# Reading a minibinder's interface with a DUF2202 protein

A glutamine sits in the middle of this site, on a helix of a bacterial DUF2202 domain-containing protein, surrounded by aromatic side chains from a 63-residue minibinder. The binder meets this target with its second and third helices and the loop between them.

Target sequence: MSRAKLEQALNEALDDEYKARATYRKVIETWGEIRPFVNIVEAEERHIQALLPLYEHYDIPVPEDPWMDQIEIPASETEACQMGVEAEIENAELYNRLLDMTQDYADVQSVFLQLQRASQENHLPAFRRCAERGGGRGHQGKGCRGGAGRQGC

Starting binder: RSRLEELVEELLADPNGELNFQGYYDLLKEAFLAETDDDEPELAFDKFWFDLFAEVQKAYYRQ

The two are predicted to dock like this:
């Protein structure tokens, strides 16, 4: 009974991380290596890597990523940022349920809490700033701060 | 040694480090942010945090 709930919880967590990674890869393909997407896509990879040892330890087969070619691009950078905000809020709600499903597994609890905390404390604020300014930021450079400046970055 | 290096060593020496990892969060974040010049410091800390967790996790499952 709890083993089936463990497998379901791991698969739901991994699917959400796969979808996030695929979504942010698509944004980067479309508009370049803009922040925060360039940094958060790497964070999603680290989230996936944190889940894989749980699969190995509990001898659960790792599902393949179903999202790699299934993401529709947002209509704009602003929309991509807004999608990021919504996705991170939904991620925290997902982990509330997954934590309830896995109370018997202390190591799983530790990973899920960290993924939830990263989403809420580190990713969500970055996406909110992105949404407020109307899009991502380019590479490091003084001319890329915006304002009255020229597009001479 | 910096405060950040001291905390990392303490964590890696903790036999229950994987299970106690959440308890180190505020201490590590404070120490990290005191040393970082990154213009997205929360995301820089996030990378540091999960890189460290990967080491703790490997140690936990290694015998």
């Amino acid at each position: 009974m709890s083993r089936a709930k463990l497998e379901q919880a791991l698969n739901e967590a991994l699917d959400d991380e796969y979808k996030a990674r695929a979504t942010y890869r698509k944004v980067i393909e479309t508009w370049g290596e803009i922040r925060p997407f360039v940094n958060i896509v790497e964070a999603e990879e680290r989230h996936i890597q944190a889940l894989l040892p749980l699969y190995e330890h509990y001898d659960i087969p790792v599902p393949e990523d179903p999202w790699m070619d299934q993401i529709e691009i947002p209509a704009s950078e602003t929309e991509a940022c807004q999608m990021g905000v919504e996705a991170e809020i939904e991620n925290a709600e997902l982990y509330n349920r997954l934590l309830d499903m896995t109370q018997d597994y202390a190591d799983v609890q530790s990973v899920f809490l960290q993924l939830q905390r990263a989403s809420q404390e580190n990713h969500l604020p970055a996406f909110r700033r992105c949404a407020e300014r109307g899009g991502g930021r380019g590479h490091q450079g003084k001319g890329c701060r915006g304002g009255a400046g020229r597009q001479g970055c | 040694r910096s405060r950040l290096e001291e905390l990392v060593e303490e964590l890696l020496a903790d036999p229950n480090g994987e299970l106690n990892f959440q308890g180190y969060y505020d201490l590590l974040k404070e120490a990290f942010l005191a040393e970082t010049d990154d213009d997205e410091p929360e995301l820089a800390f996030d990378k540091f945090w999960f890189d460290l967790f990967a080491e703790v996790q490997k140690a936990y499952y290694r015998q």

That glutamine is target Q114, and the rings around it are binder F21, W49, F50 and F53. At one end of the site, binder E18 and Y61 meet target D107. At the other, the binder's acidic loop reaches target R35.

Every structure and outcome here is computed, and none is measured. Each mutant is built on the best design so far, called the reference, and compared with it. Edits always refer to binder positions.

## Helix 2 and the far end of helix 3

Against the target, the K29->L mutant is predicted to perform better than the starting design. Binder K29, on helix 2, hydrogen-bonds to target N122, whereas the leucine finds no lasting partner. Elsewhere, binder L19 settles against target D107 and binder L43 against target N39, which loses its hydrogen bond to binder E40. The contacts at position 29 do not explain the gain. This mutant becomes the reference.

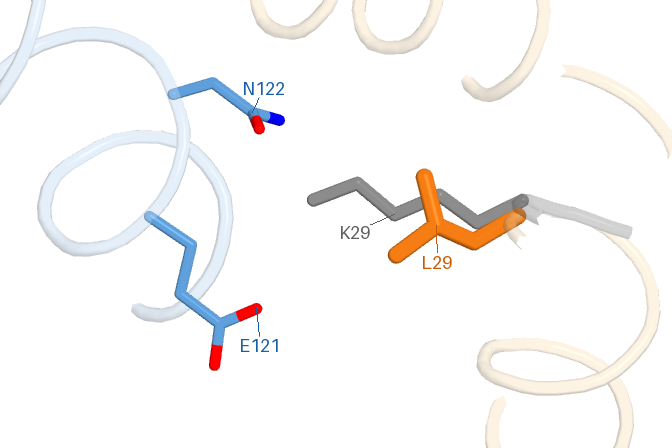
K29->L near target E121 and N122, with the old side chain in gray, the new one in orange and target residues in blue. Here and below, any dashes link polar atoms that lie close in one sampled model; the text goes by what most predictions agree on, which may be fewer bonds.

Per the model, E18->K probably impairs recognition of the target. The glutamate, on helix 2, rests against target D107 and makes a backbone hydrogen bond to target S110. Lysine keeps neither contact, and the neighboring binder residues L19 and F21 lose their packing too. A positive charge near an aspartate looks attractive on paper, but no salt bridge forms there. The reference keeps E18.

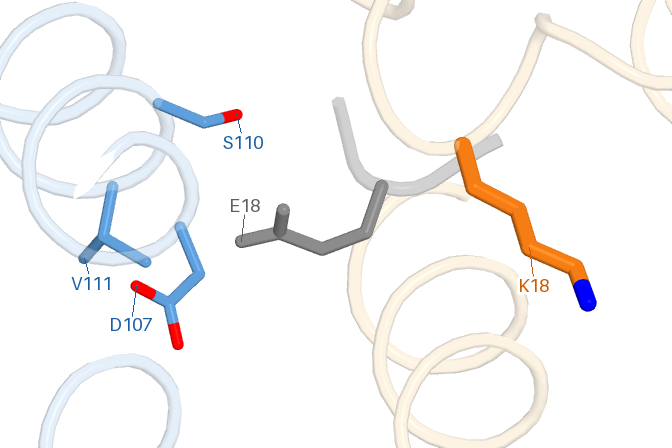
E18->K beside target D107, S110 and V111.

According to the prediction, Y61->T makes the binder far worse at holding the target. Near the end of helix 3, the tyrosine lies against target P53, H57 and D107 and hydrogen-bonds to that aspartate. Threonine also has a hydroxyl, but is presumably too short to span the gap, and it holds none of these partners. Binder E18 and L19 lose contacts as well, suggesting that the ring steadies this whole end. Y61 stays.

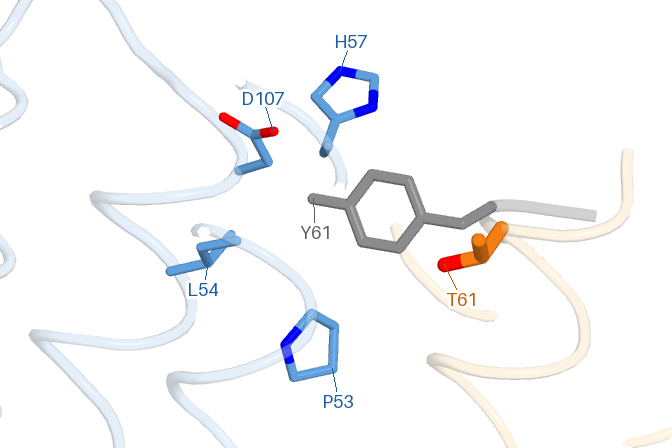
Y61->T with target P53, L54, H57 and D107.

The E18->I mutant is expected to perform worse against the target than the reference. Isoleucine preserves the backbone hydrogen bond to target S110, but both it and binder L19 lose touch with target D107. Added hydrophobicity is apparently not enough here, perhaps because a side chain that branches so near the backbone has the wrong shape. The edit is dropped.

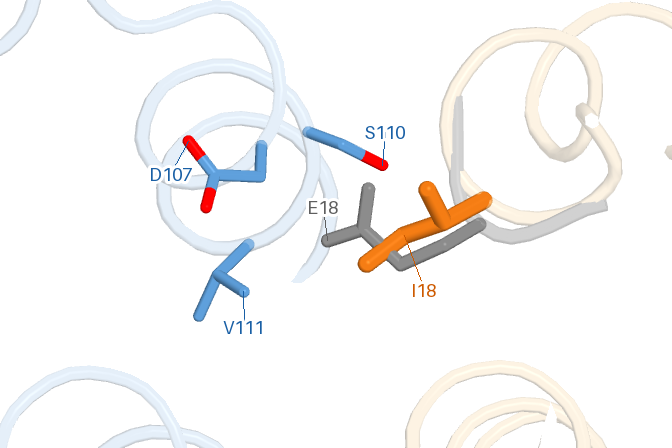
E18->I beside target D107, S110 and V111.

Per the model, E18->F together with L29->K probably enhances recognition of the target. Phenylalanine keeps the glutamate's contacts with target D107 and S110 and also reaches target V111, a natural partner for a nonpolar ring. The restored lysine hydrogen-bonds to target N122 and forms a salt bridge with target E121, while binder D26 pairs with target R117.

Both edits carry forward. The new reference differs from the start only by F18, yet outranks a mutant that already beat the start, so the phenylalanine earns credit for the predicted gain over the starting design.

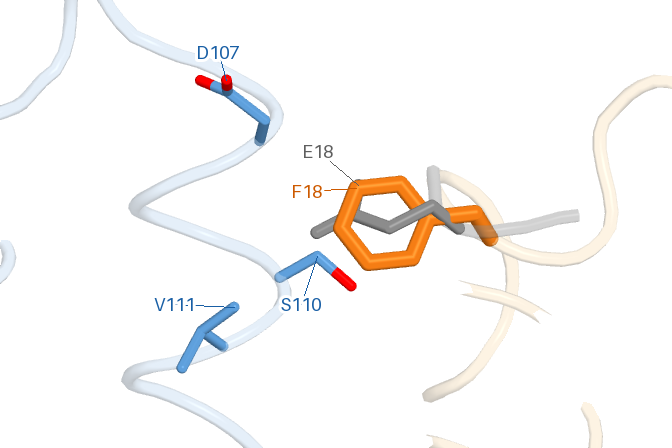
E18->F beside target D107, S110 and V111.

## The loop and the start of helix 3

According to the prediction, D39->I makes the binder no better or worse at holding the target. This loop aspartate forms a salt bridge with target R35, and isoleucine instead leans on the same arginine, whose long side chain offers nonpolar surface as well as charge. Binder E40 meanwhile gains a salt bridge with target R129, which may help balance the exchange. The reference keeps D39.

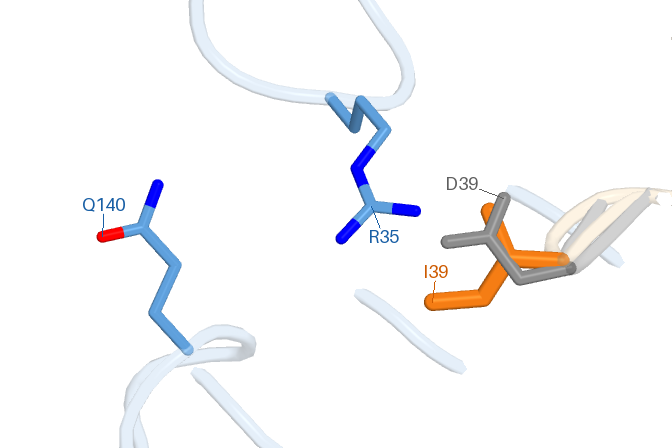
D39->I near target R35 and Q140.

Against the target, the L43->A mutant is computed to perform on par with the reference. Early in helix 3, the leucine touches target I40, H123 and A126, while alanine meets only target N39. Binder K29 also loses its links to target E121 and N122. The contacts alone would suggest a penalty, so this patch may contribute less than it appears to. L43 is retained.

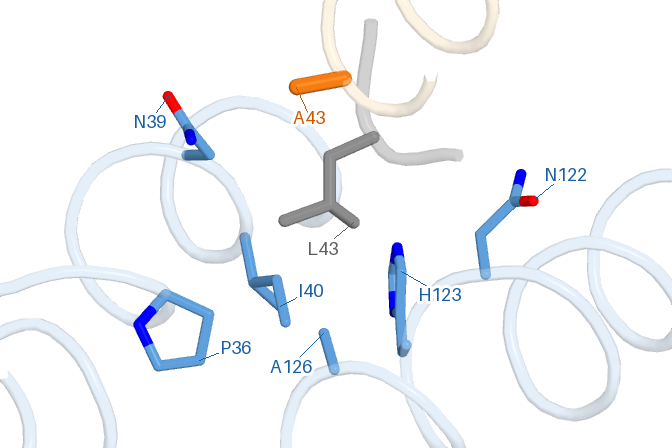
L43->A among target P36, N39, I40, N122, H123 and A126.

## Helix 2 along target R117 and E121

Per the model, combining L19->E with Y25->R probably impairs recognition of the target. Binder L19 covers target A106 and D107, and glutamate gives up that packing. Binder Y25 lies along target R117 and E121, where arginine gains a salt bridge to the glutamate but brings its positive charge close to the target's own arginine. Binder F18 also slips from target S110 and V111. Lost packing, repulsion or both could be responsible, and neither edit is kept.

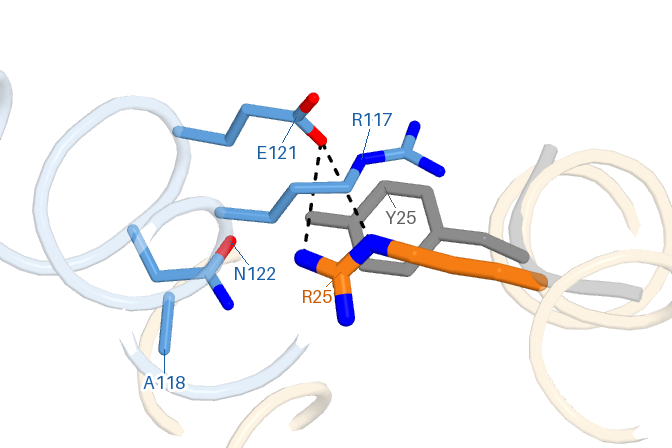
Y25->R facing target R117, A118, E121 and N122.

According to the prediction, Q22->L with D26->E makes the binder worse at holding the target. Leucine still fits against target L113 and R117 and touches target Q114, but cannot hydrogen-bond to it as binder Q22 does. Lengthening binder D26 to glutamate loses the salt bridge with target R117 and puts the acid near target E121. Either polar loss could matter, so the blame cannot be assigned. The reference is unchanged.

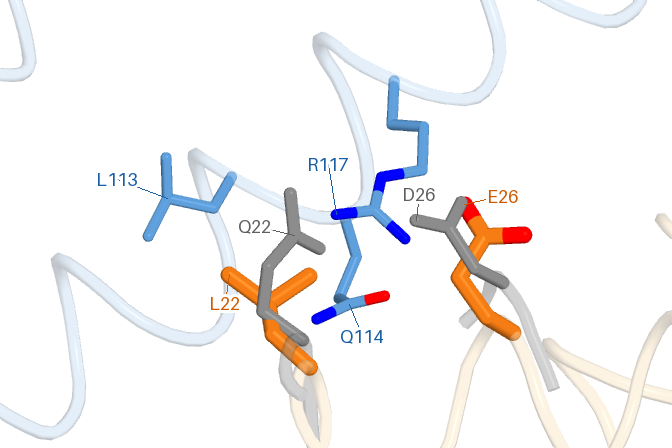
Q22->L and D26->E with target L113, Q114 and R117.

The K29->N mutant is predicted to match the reference against the target. The shorter, neutral asparagine makes neither the salt bridge to target E121 nor the hydrogen bond to target N122. Together with the earlier leucine, this suggests that the lysine's contacts are dispensable, possibly because water competes well for such polar partners. With no gain from the edit, K29 remains.

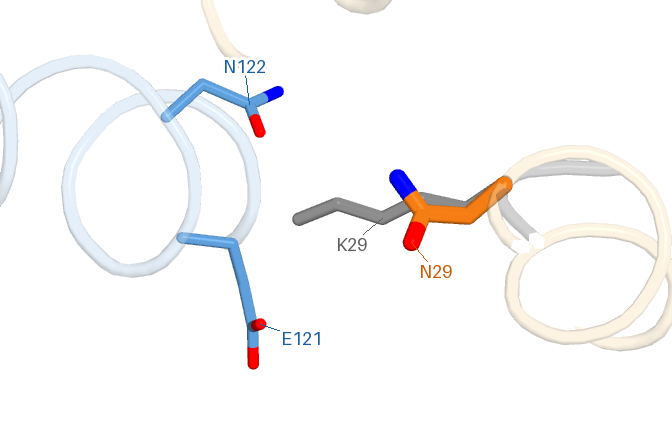
K29->N near target E121 and N122.

## Helix 3 and its neighbors

Per the model, F18->Q plus F50->Y probably leaves recognition of the target intact. Glutamine retains the backbone hydrogen bond to target S110 but surrenders the packing against target D107 and V111. In the middle of helix 3, tyrosine keeps the phenylalanine's contacts with target R46, H47, Q114, L115 and A118, and adds hydrogen bonds to the target backbone at Q114 and L115. A gain may offset a loss, or both effects may be small. Neither edit is adopted.

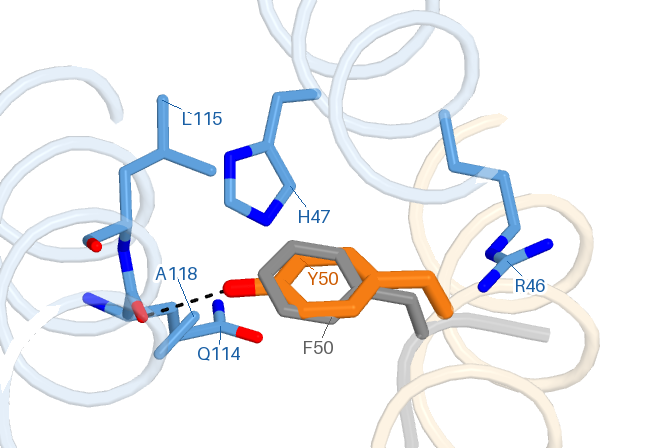
F50->Y among target R46, H47, Q114, L115 and A118.

According to the prediction, Y25->D with K47->D leaves the binder's hold on the target about the same. Binder D25 loses the tyrosine's packing against target E121, but forms a salt bridge with target R117 and a hydrogen bond to target Q114. Binder D47 pairs with target R46, which the lysine merely rests against. Both acids suit their arginines, yet the cost of stripping water from them may cancel the benefit. The reference stands.

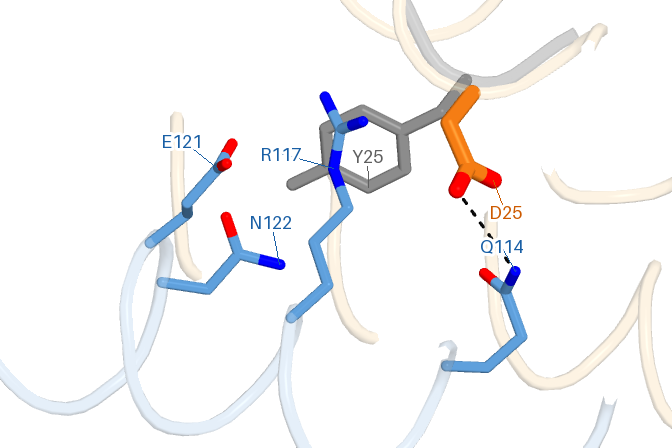
Y25->D facing target Q114, R117, E121 and N122.

Against the target, the mutant carrying E42->Y and L43->N is expected to perform on par with the reference. Binder E42 touches target N122 and forms a salt bridge with target R129, whereas tyrosine only grazes the former. Binder N43 trades the leucine's contacts with target I40, H123 and A126 for target N39, much as alanine does. The start of helix 3 again looks tolerant, and neither edit is carried forward.

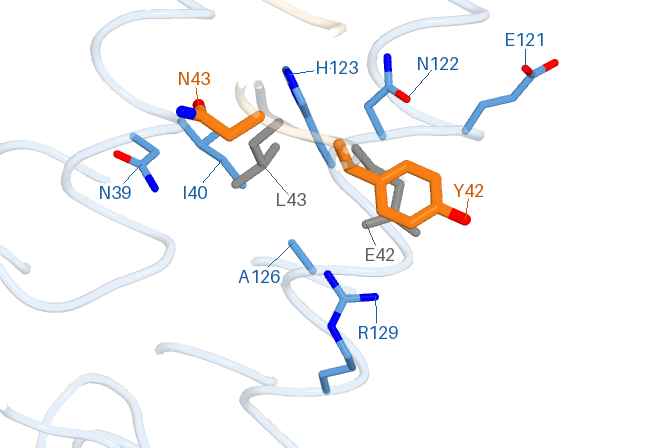
L43->N and E42->Y near target N39, I40, N122, H123, A126 and R129.

Per the model, L11->V together with F50->M probably enhances recognition of the target. Position 11, on binder helix 1, has no stable contact with the target before or after. Methionine settles against target L115, without the ring's other contacts at target R46, H47, Q114 and A118, while binder E40 gains salt bridges with target R129 and R137. The contacts offer no clear explanation: the flexible methionine may fit more comfortably, or valine may adjust the binder's own packing. Both edits enter the reference, and neither can be credited alone.

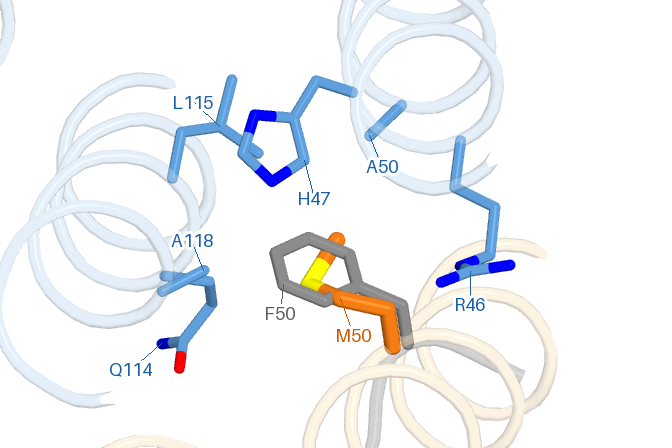
F50->M among target R46, H47, A50, Q114, L115 and A118.

According to the prediction, W49->S makes the binder better at holding the target. The helix 3 tryptophan presses against target Q114, which the small serine only brushes. Binder Y25 now leaves target E121 to lie against target Q114 and hydrogen-bond to target N122, and binder E42 regains its contact with that asparagine. Removing the bulky ring plausibly lets its neighbors sit better. This mutant becomes the reference.

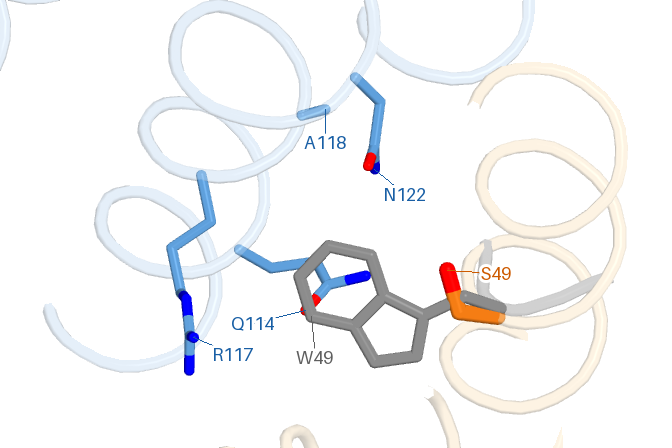
W49->S near target Q114, R117, A118 and N122.

Against the target, the mutant with D46->N and Q57->R is predicted to perform far worse than the reference. Binder D46 hydrogen-bonds to target N122 and H123. Farther along helix 3, binder Q57 hydrogen-bonds to the backbone of target A50 and touches target P53. The mutant cannot be placed reliably on the target, so its contacts are unknown. Neutralizing the aspartate might weaken its bonds, or arginine might crowd a close fit, but the effects cannot be separated. Both edits are discarded.

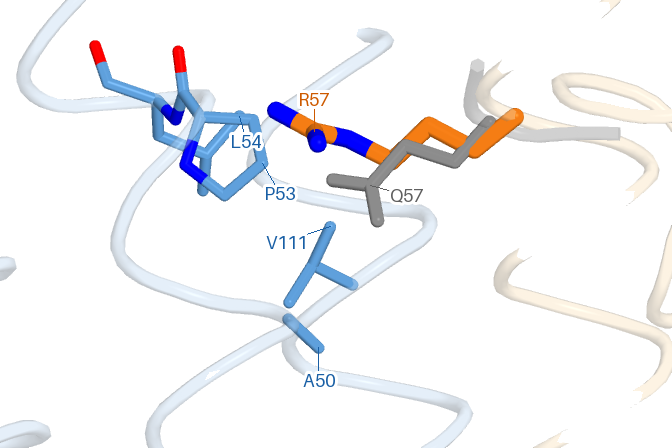
Q57->R near target A50, P53, L54 and V111, with the mutant laid onto the earlier design's pose.

## The whole interface

The best design overall carries L11->V, E18->F, W49->S and F50->M, with position 29 back at its original lysine. It ranks far above the start in the predictions, and its interface is modelled with confidence.

Final binder: RSRLEELVEEVLADPNGFLNFQGYYDLLKEAFLAETDDDEPELAFDKFSMDLFAEVQKAYYRQ

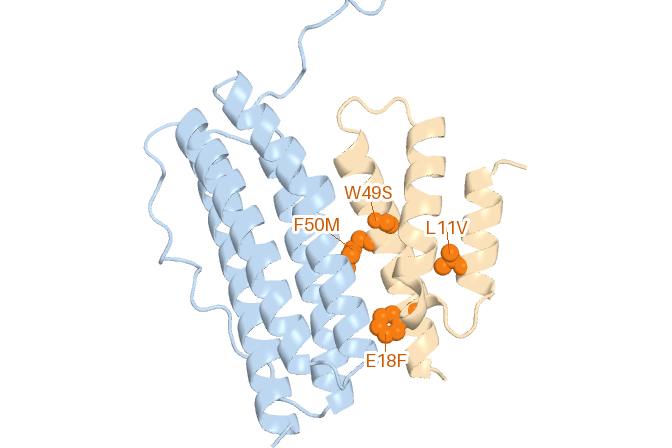
The final complex, with the target in pale blue, the binder in pale orange and side chains that differ from the start as orange spheres.

The predictions favor aromatic side chains around target D107. Binder Y61 supplies both reach and a hydrogen bond, and binder F18 extends to target V111, with binder L19 packing alongside. Threonine at binder position 61 and lysine or isoleucine at 18 are choices to avoid.

Around target Q114, more bulk is not always preferred. Binder F21 and F53 keep their rings against it, though neither is varied, while serine is favored over tryptophan at 49. Methionine at 50, against target L115, is favored in combination with valine at 11.

Binder Q22, D26, D46 and Q57 provide well-matched polar contacts that look worth preserving, although the evidence comes from paired edits. The same caution applies to avoiding a positive charge beside target R117 or a negative one beside target E121. Binder positions 29, 39, 42 and 43 appear more forgiving, and an extra salt bridge is no guarantee of a predicted gain. Above all, the predictions favor rings that reach the surface around target D107 and a small side chain at binder position 49, beside the target's central glutamine.